The target is an N-acetyltransferase domain-containing protein from Actinomycetes.

Target sequence, possibly a single domain: MVDLRAEMFEAMGVDASDESWRRAACEWFEMRLDDPDFGIFVVEEGGAVVASAVGAIRDAAPSPSCPAGRDVLINNVCTAPVYRGRGHGSAAFDAVLTWARRTGVQRAELMATEGGRSIYERAGFVEIGSAAMRAML

Starting minibinder: MRGILIIIRAPNPRLKADKEGYFYVYVNGKLIVKFNLDFEVEPAPGARVEVDEDRRRVEIYYEQ

All structures here are computer models, and their effects on binding are calculated rather than measured.

What does I8F/L15G/K16R do to the starting binder? Its Ile8 pairs backbones with target Glu44, and Lys16 grazes target Ala91. Leu15 lies against target Val43, His88 and Ala91 and pairs backbones with Arg86.

Prediction: The variant is strongly disfavored by the calculation, with no reliable placement. Stripping away the leucine side chain may be costly, but the mutations are not separated.

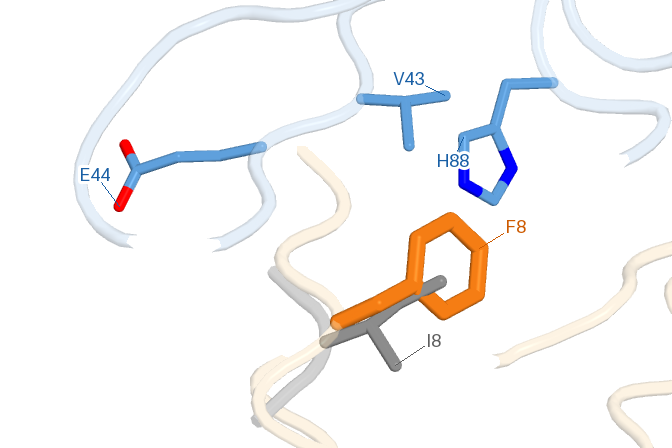
I8F overlaid on the earlier pose near target Val43, Glu44 and His88, with the old side chain gray, the new orange and the target blue. Only one of the repeated predictions is pictured each time, with dashes for its possible hydrogen bonds; some don't hold up in repeat predictions, and the text doesn't count them.

How does R9H/R14I/D38N compare? Binder Arg9 brushes target Glu44, Arg14 rests on target Arg86, and Asp38 forms a salt bridge with target Arg102.

Prediction: It underperforms in silico. Ile14 still meets Arg86, but His9 and Asn38 make no lasting contact, and binder Leu37 leaves target Phe41. Losing charges that complement the target may contribute.

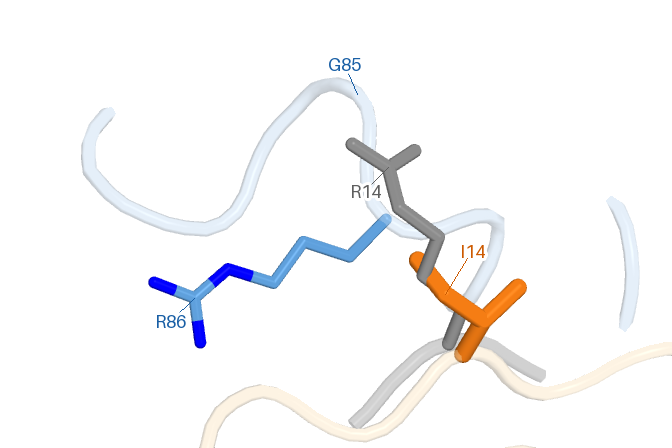
R14I beside target Gly85 and Arg86.

What about L15Q alone, at the leucine touching target Val43, His88 and Ala91?

Prediction: Predicted binding is reduced. Gln15 keeps the backbone bond to Arg86 and hydrogen-bonds to His88, but loses Val43, while other contacts rearrange. This partly nonpolar pocket probably suits a hydrocarbon better than an amide.

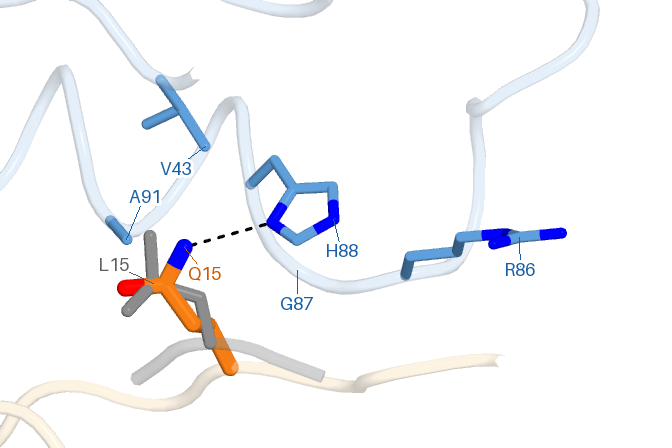
L15Q among target Val43, Arg86, His88 and Ala91.

What follows from R2K/P13H/D18Q? Binder Arg2 salt-bridges to target Asp34, Pro13 leans on target Glu45, and Asp18 skims target Thr98.

Prediction: Predicted affinity is much lower, and the binder's position is uncertain. Removing proline could loosen its loop, though no contacts are available to show the cause.

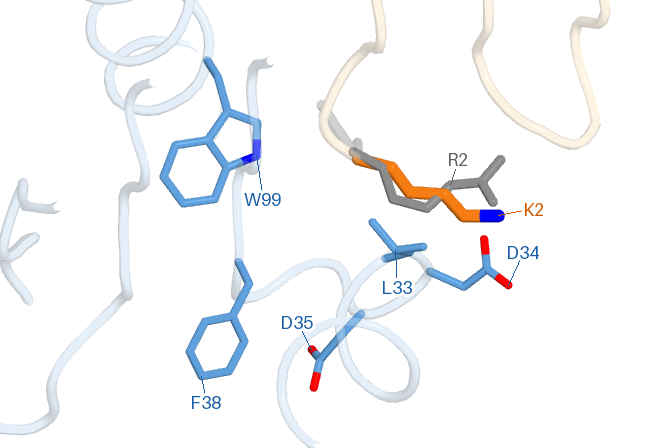
R2K near target Leu33, Asp34 and Phe38.

What happens with L37F, in a binder loop where leucine touches target Phe41 and Arg102?

Prediction: The variant is predicted to bind better and becomes the template, the design that receives further mutations. Phe37 keeps both neighbors and reaches target Ala95, Thr98 and Trp99. Binder Phe23 now meets Phe41, and Asp18 hydrogen-bonds to Thr98. The larger ring likely fills space between the target's strand and helix.

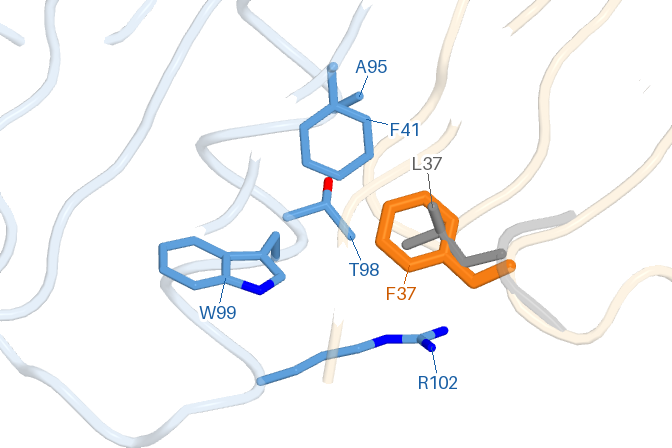
L37F among target Phe41, Ala95, Thr98, Trp99 and Arg102.

What is the effect of A17P, where the binder's second strand rests against target Ala91?

Prediction: It underperforms badly in silico, yielding no trustworthy pose. Proline lacks an amide hydrogen and restricts the backbone, so it probably distorts this strand.

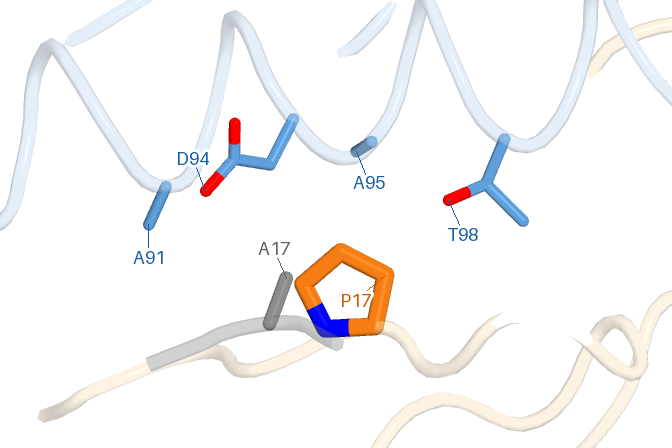
A17P beside target Ala91, Asp94, Ala95 and Thr98.

How does G3A/I6V/E20D fare? Binder Gly3 skirts target Phe38 through Phe41, Ile6 pairs backbones with target Val42 and Glu44, and Glu20 has a backbone hydrogen bond with target Arg102.

Prediction: Predicted binding is sharply reduced, with no dependable docking. The changes are chemically modest; position 3 may need glycine's flexibility, but that is not tested alone.

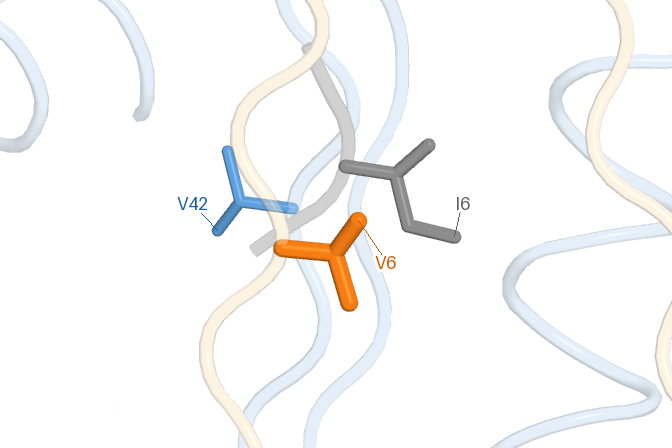
I6V next to target Val42.

What does I4S do? Binder Ile4 pairs backbones with target Ile40 and Val42 and lies against Phe41.

Prediction: The calculation strongly disfavors it. Ser4 retains Ile40 and Phe41 but loses the Val42 bond, and binder Leu15, Glu20 and Phe23 also shed contacts. A branched, nonpolar side chain probably steadies the strand that pairs with the target's sheet.

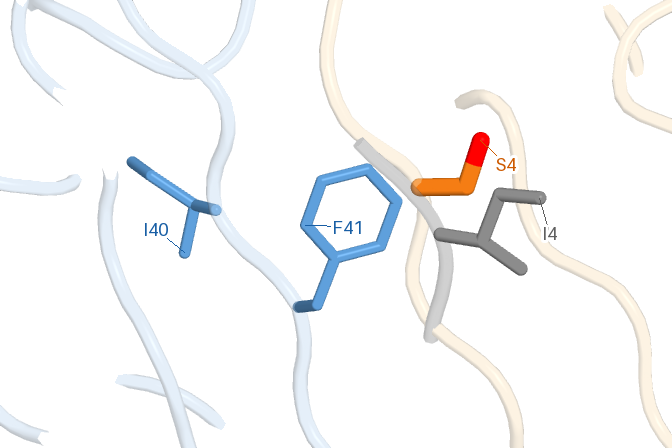
I4S beside target Ile40 and Phe41.

And D18E/E20M? Binder Asp18 and Glu20 make backbone hydrogen bonds with target Thr98 and Arg102, respectively.

Prediction: The variant is predicted to bind far worse and cannot be placed with confidence. Methionine removes a negative charge near target arginines, a possible but unproven cause.

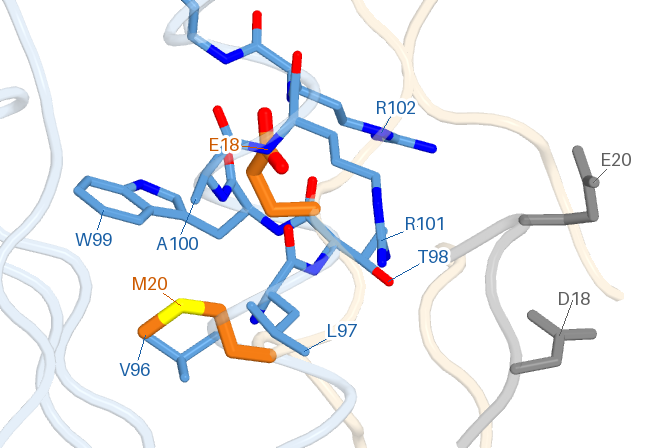
D18E/E20M overlaid on the earlier pose near target Thr98, Arg101 and Arg102.

What comes of R2K/K19N/G21S? Binder Arg2 pairs with target Asp34, while Lys19 lightly touches target Thr98 and Arg101, and Gly21 grazes Thr98 and Arg102.

Prediction: Calculated affinity is far lower, and no reliable complex emerges. Both variants containing R2K fare poorly, but neither isolates it; replacing Gly21 could also strain the backbone.

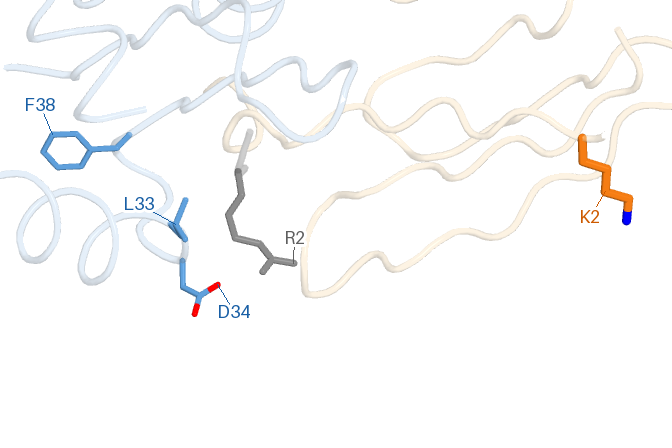
R2K overlaid on the earlier pose near target Leu33, Asp34 and Phe38.

How about R2G/I7M? Binder Arg2 holds the salt bridge to target Asp34, and Ile7 lies against target Glu44.

Prediction: This variant outperforms in silico and is the new template. Gly2 only brushes the target, and Met7 keeps Glu44. Binder Gly3 and Ile8 gain backbone bonds to target Leu33 and Gly46, and binder Arg56 reaches Asp34. The salt bridge is evidently dispensable, and glycine may let the chain settle closer.

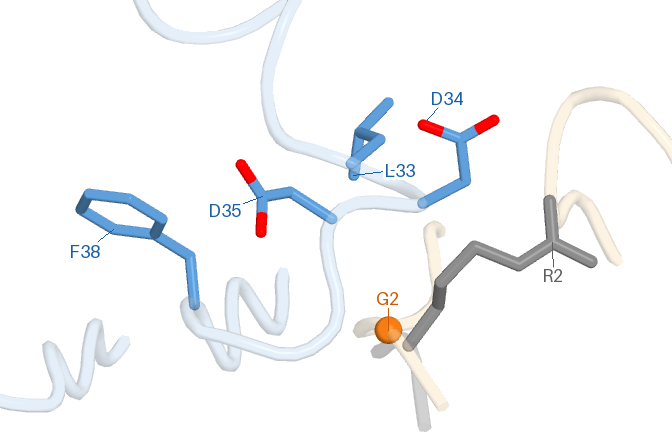
R2G near target Leu33, Asp34, Asp35 and Phe38.

What does G2L/G21L/R56K bring? Binder Gly2 skims the target around Asp34, Gly21 grazes target Thr98 and Arg102, and Arg56 rests on target Leu33 and Asp34.

Prediction: It is heavily disfavored by the calculation, and its pose is unresolved. Leucine could crowd either glycine site or restrict its backbone, though R56K may also contribute.

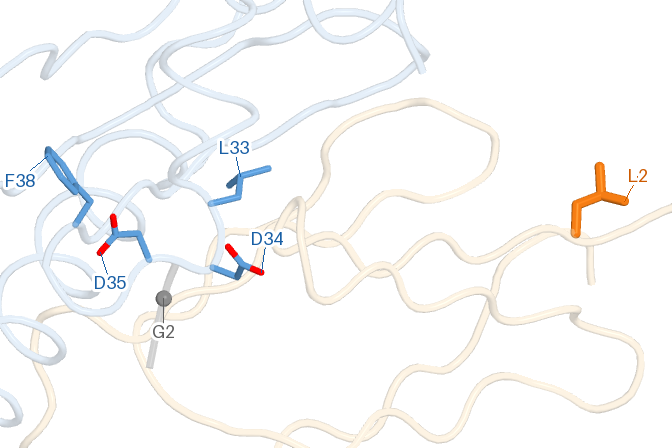
G2L overlaid on the earlier pose near target Leu33, Asp34 and Phe38.

What results from L5Y/M7I/V33A? Binder Leu5 touches target Val42, Met7 touches target Glu44, and binder Val33 has no persistent target contact.

Prediction: Predicted binding is improved, and all three mutations enter the template. Tyr5 covers target Val42, Glu44 and Val49 and hydrogen-bonds to Glu44. Ile7 still meets Glu44, Ala33 stays off the interface, and Ile8 loses its Gly46 bond. Tyrosine's ring and hydroxyl plausibly suit this mixed nonpolar and acidic patch, though its share is not isolated.

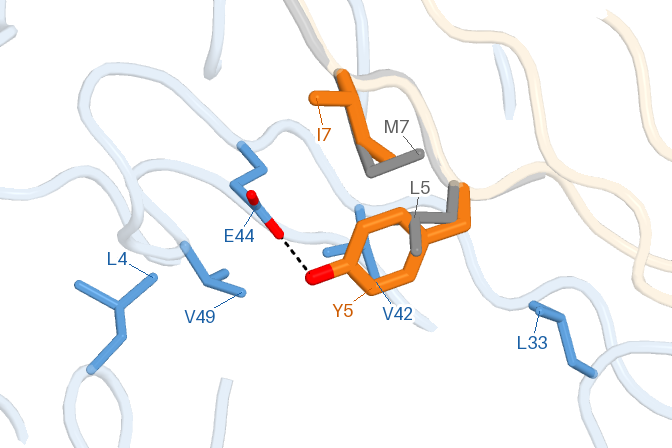
L5Y/M7I with target Val42, Glu44 and Val49.

How does E20D/F23W compare? Binder Glu20 has its backbone bond with target Arg102, and Phe23 contacts target Phe41 and Ala95.

Prediction: Predicted affinity is lower. Asp20 keeps the bond and Trp23 adds target Ala91, but binder Asn12 loses its hydrogen bond to target Arg86. The bulkier ring might nudge the binder away; the contacts do not settle it.

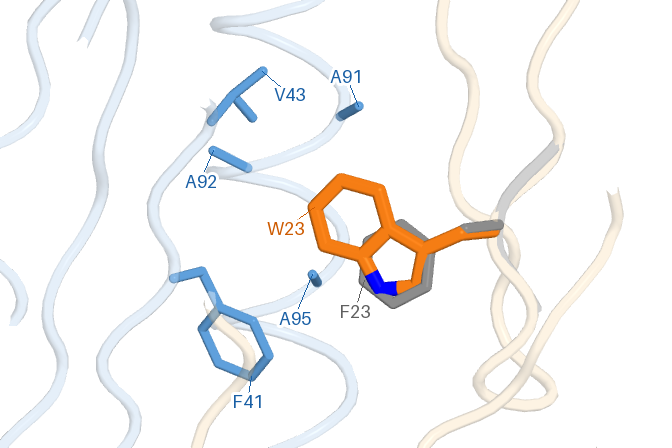
F23W among target Phe41, Val43, Ala91 and Ala95.

What about I4A/P13E? Binder Ile4 pairs with the target strand and touches Phe41, while Pro13 leans on target Glu45.

Prediction: The variant is predicted to bind much worse. Ala4 loses Phe41 and the Val42 backbone bond, echoing serine's loss of that bond. Glu13 brings a like charge near Glu45, and Asn12 releases target Arg86. Weaker strand pairing and repulsion may both matter.

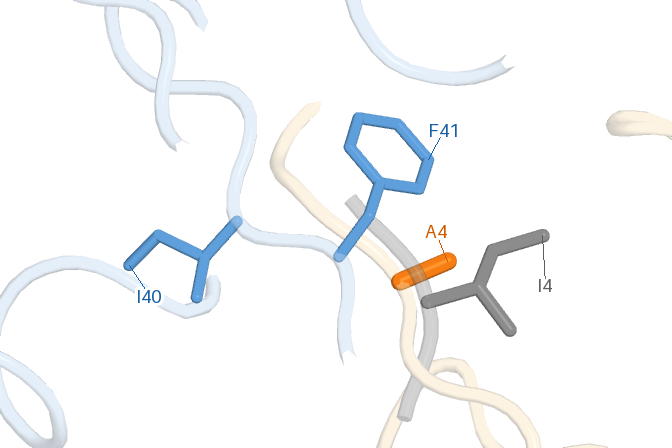
I4A beside target Ile40 and Phe41.

What does K19R/F37M change? Binder Lys19 brushes target Thr98 and Arg101, and Phe37 sits between target Phe41 and the helix bearing Trp99.

Prediction: Predicted binding is essentially unchanged, so the template stays. Arg19 lies near the like-charged Arg101. Met37 keeps Phe41, Ala95 and Thr98 but loses Trp99 and Arg102. A long nonpolar side chain that reaches Ala95 and Thr98 may suffice.

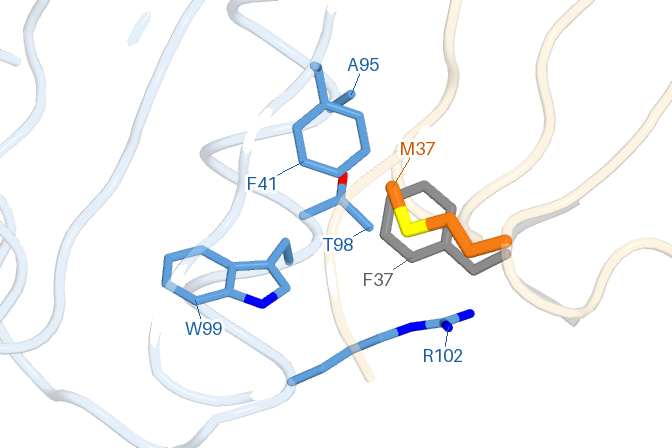
F37M among target Phe41, Ala95, Thr98, Trp99 and Arg102.

What does I8F do alone, where binder Ile8 pairs backbones with target Glu44?

Prediction: Calculated affinity is about the same, and the mutation is not kept. Phe8 preserves the pairing and reaches target Val43 and His88, but binder Leu15 loses those same partners, suggesting an even trade. The earlier I8F/L15G/K16R loss thus more likely involves its other mutations, although the template differs.

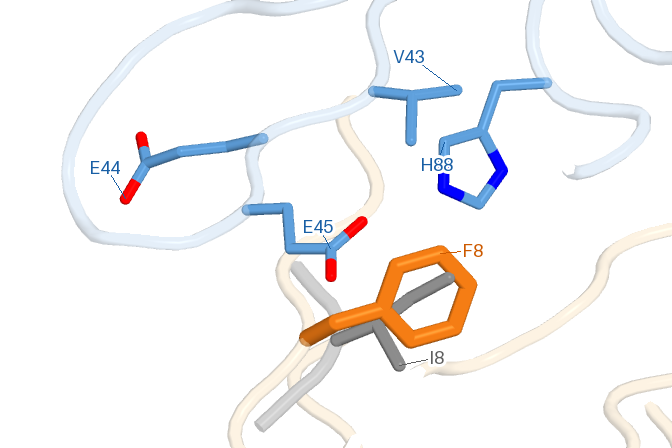
I8F near target Val43, Glu44, Glu45 and His88.

How does I6G/F23L fare? Binder Ile6 pairs backbones with target Val42 and Glu44, and Phe23 contacts target Phe41 and Ala95.

Prediction: It underperforms in silico, and the binder shifts. Gly6 now pairs with target Ile40 and Val42, and Ile4 with target Phe38. Leu23 keeps Ala95 but trades Phe41 for Thr98. Glycine favors strands poorly and may let the pairing slip out of register.

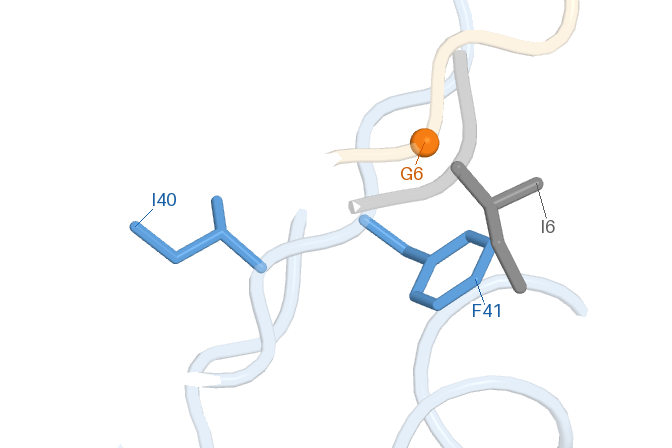
I6G near target Ile40 and Phe41, with the old binder overlaid on the new pose.

The best design overall is the L5Y/M7I/V33A variant, which differs from the start by R2G/L5Y/V33A/L37F. It has a confidently modelled interface and much higher predicted affinity than the start.

Final sequence: MGGIYIIIRAPNPRLKADKEGYFYVYVNGKLIAKFNFDFEVEPAPGARVEVDEDRRRVEIYYEQ

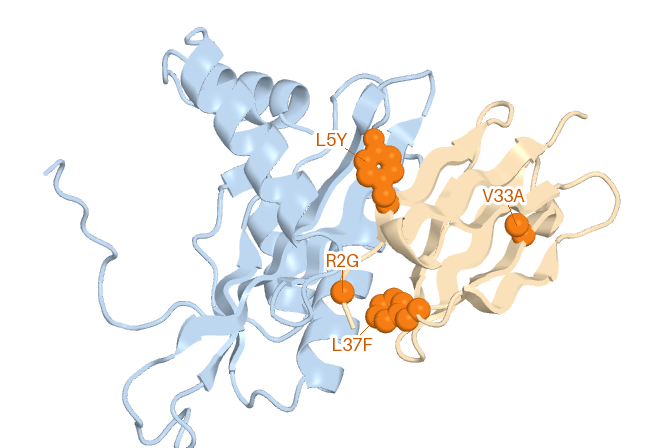
The final complex, with the target pale blue, the binder pale orange and side chains that differ from the start as orange spheres.

For this target, the predictions favor a binder strand whose positions 4, 6 and 8 pair backbones with target Ile40, Val42 and Glu44. Isoleucine suits 4 and 6, while 8 also accepts phenylalanine. The preferred design adds Tyr5 over target Val42, Glu44 and Val49, and flexible glycines at 2 and 3.

Nonpolar side chains carry the neighboring surface: binder Leu15 against target Val43, His88 and Ala91, Phe23 against target Phe41 and Ala95, and phenylalanine or perhaps methionine at 37, reaching from Phe41 to the helix. Hydrogen bonds from binder Asn12, Asp18 and Glu20 to target Arg86, Thr98 and Arg102 line the edges.

The calculations argue against serine at 4, glutamine at 15 and proline at 17. With less certainty, since these changes come in combinations, they also discourage shrinking 4, 6 or 15, replacing Gly21, and placing an acid at 13 beside target Glu45.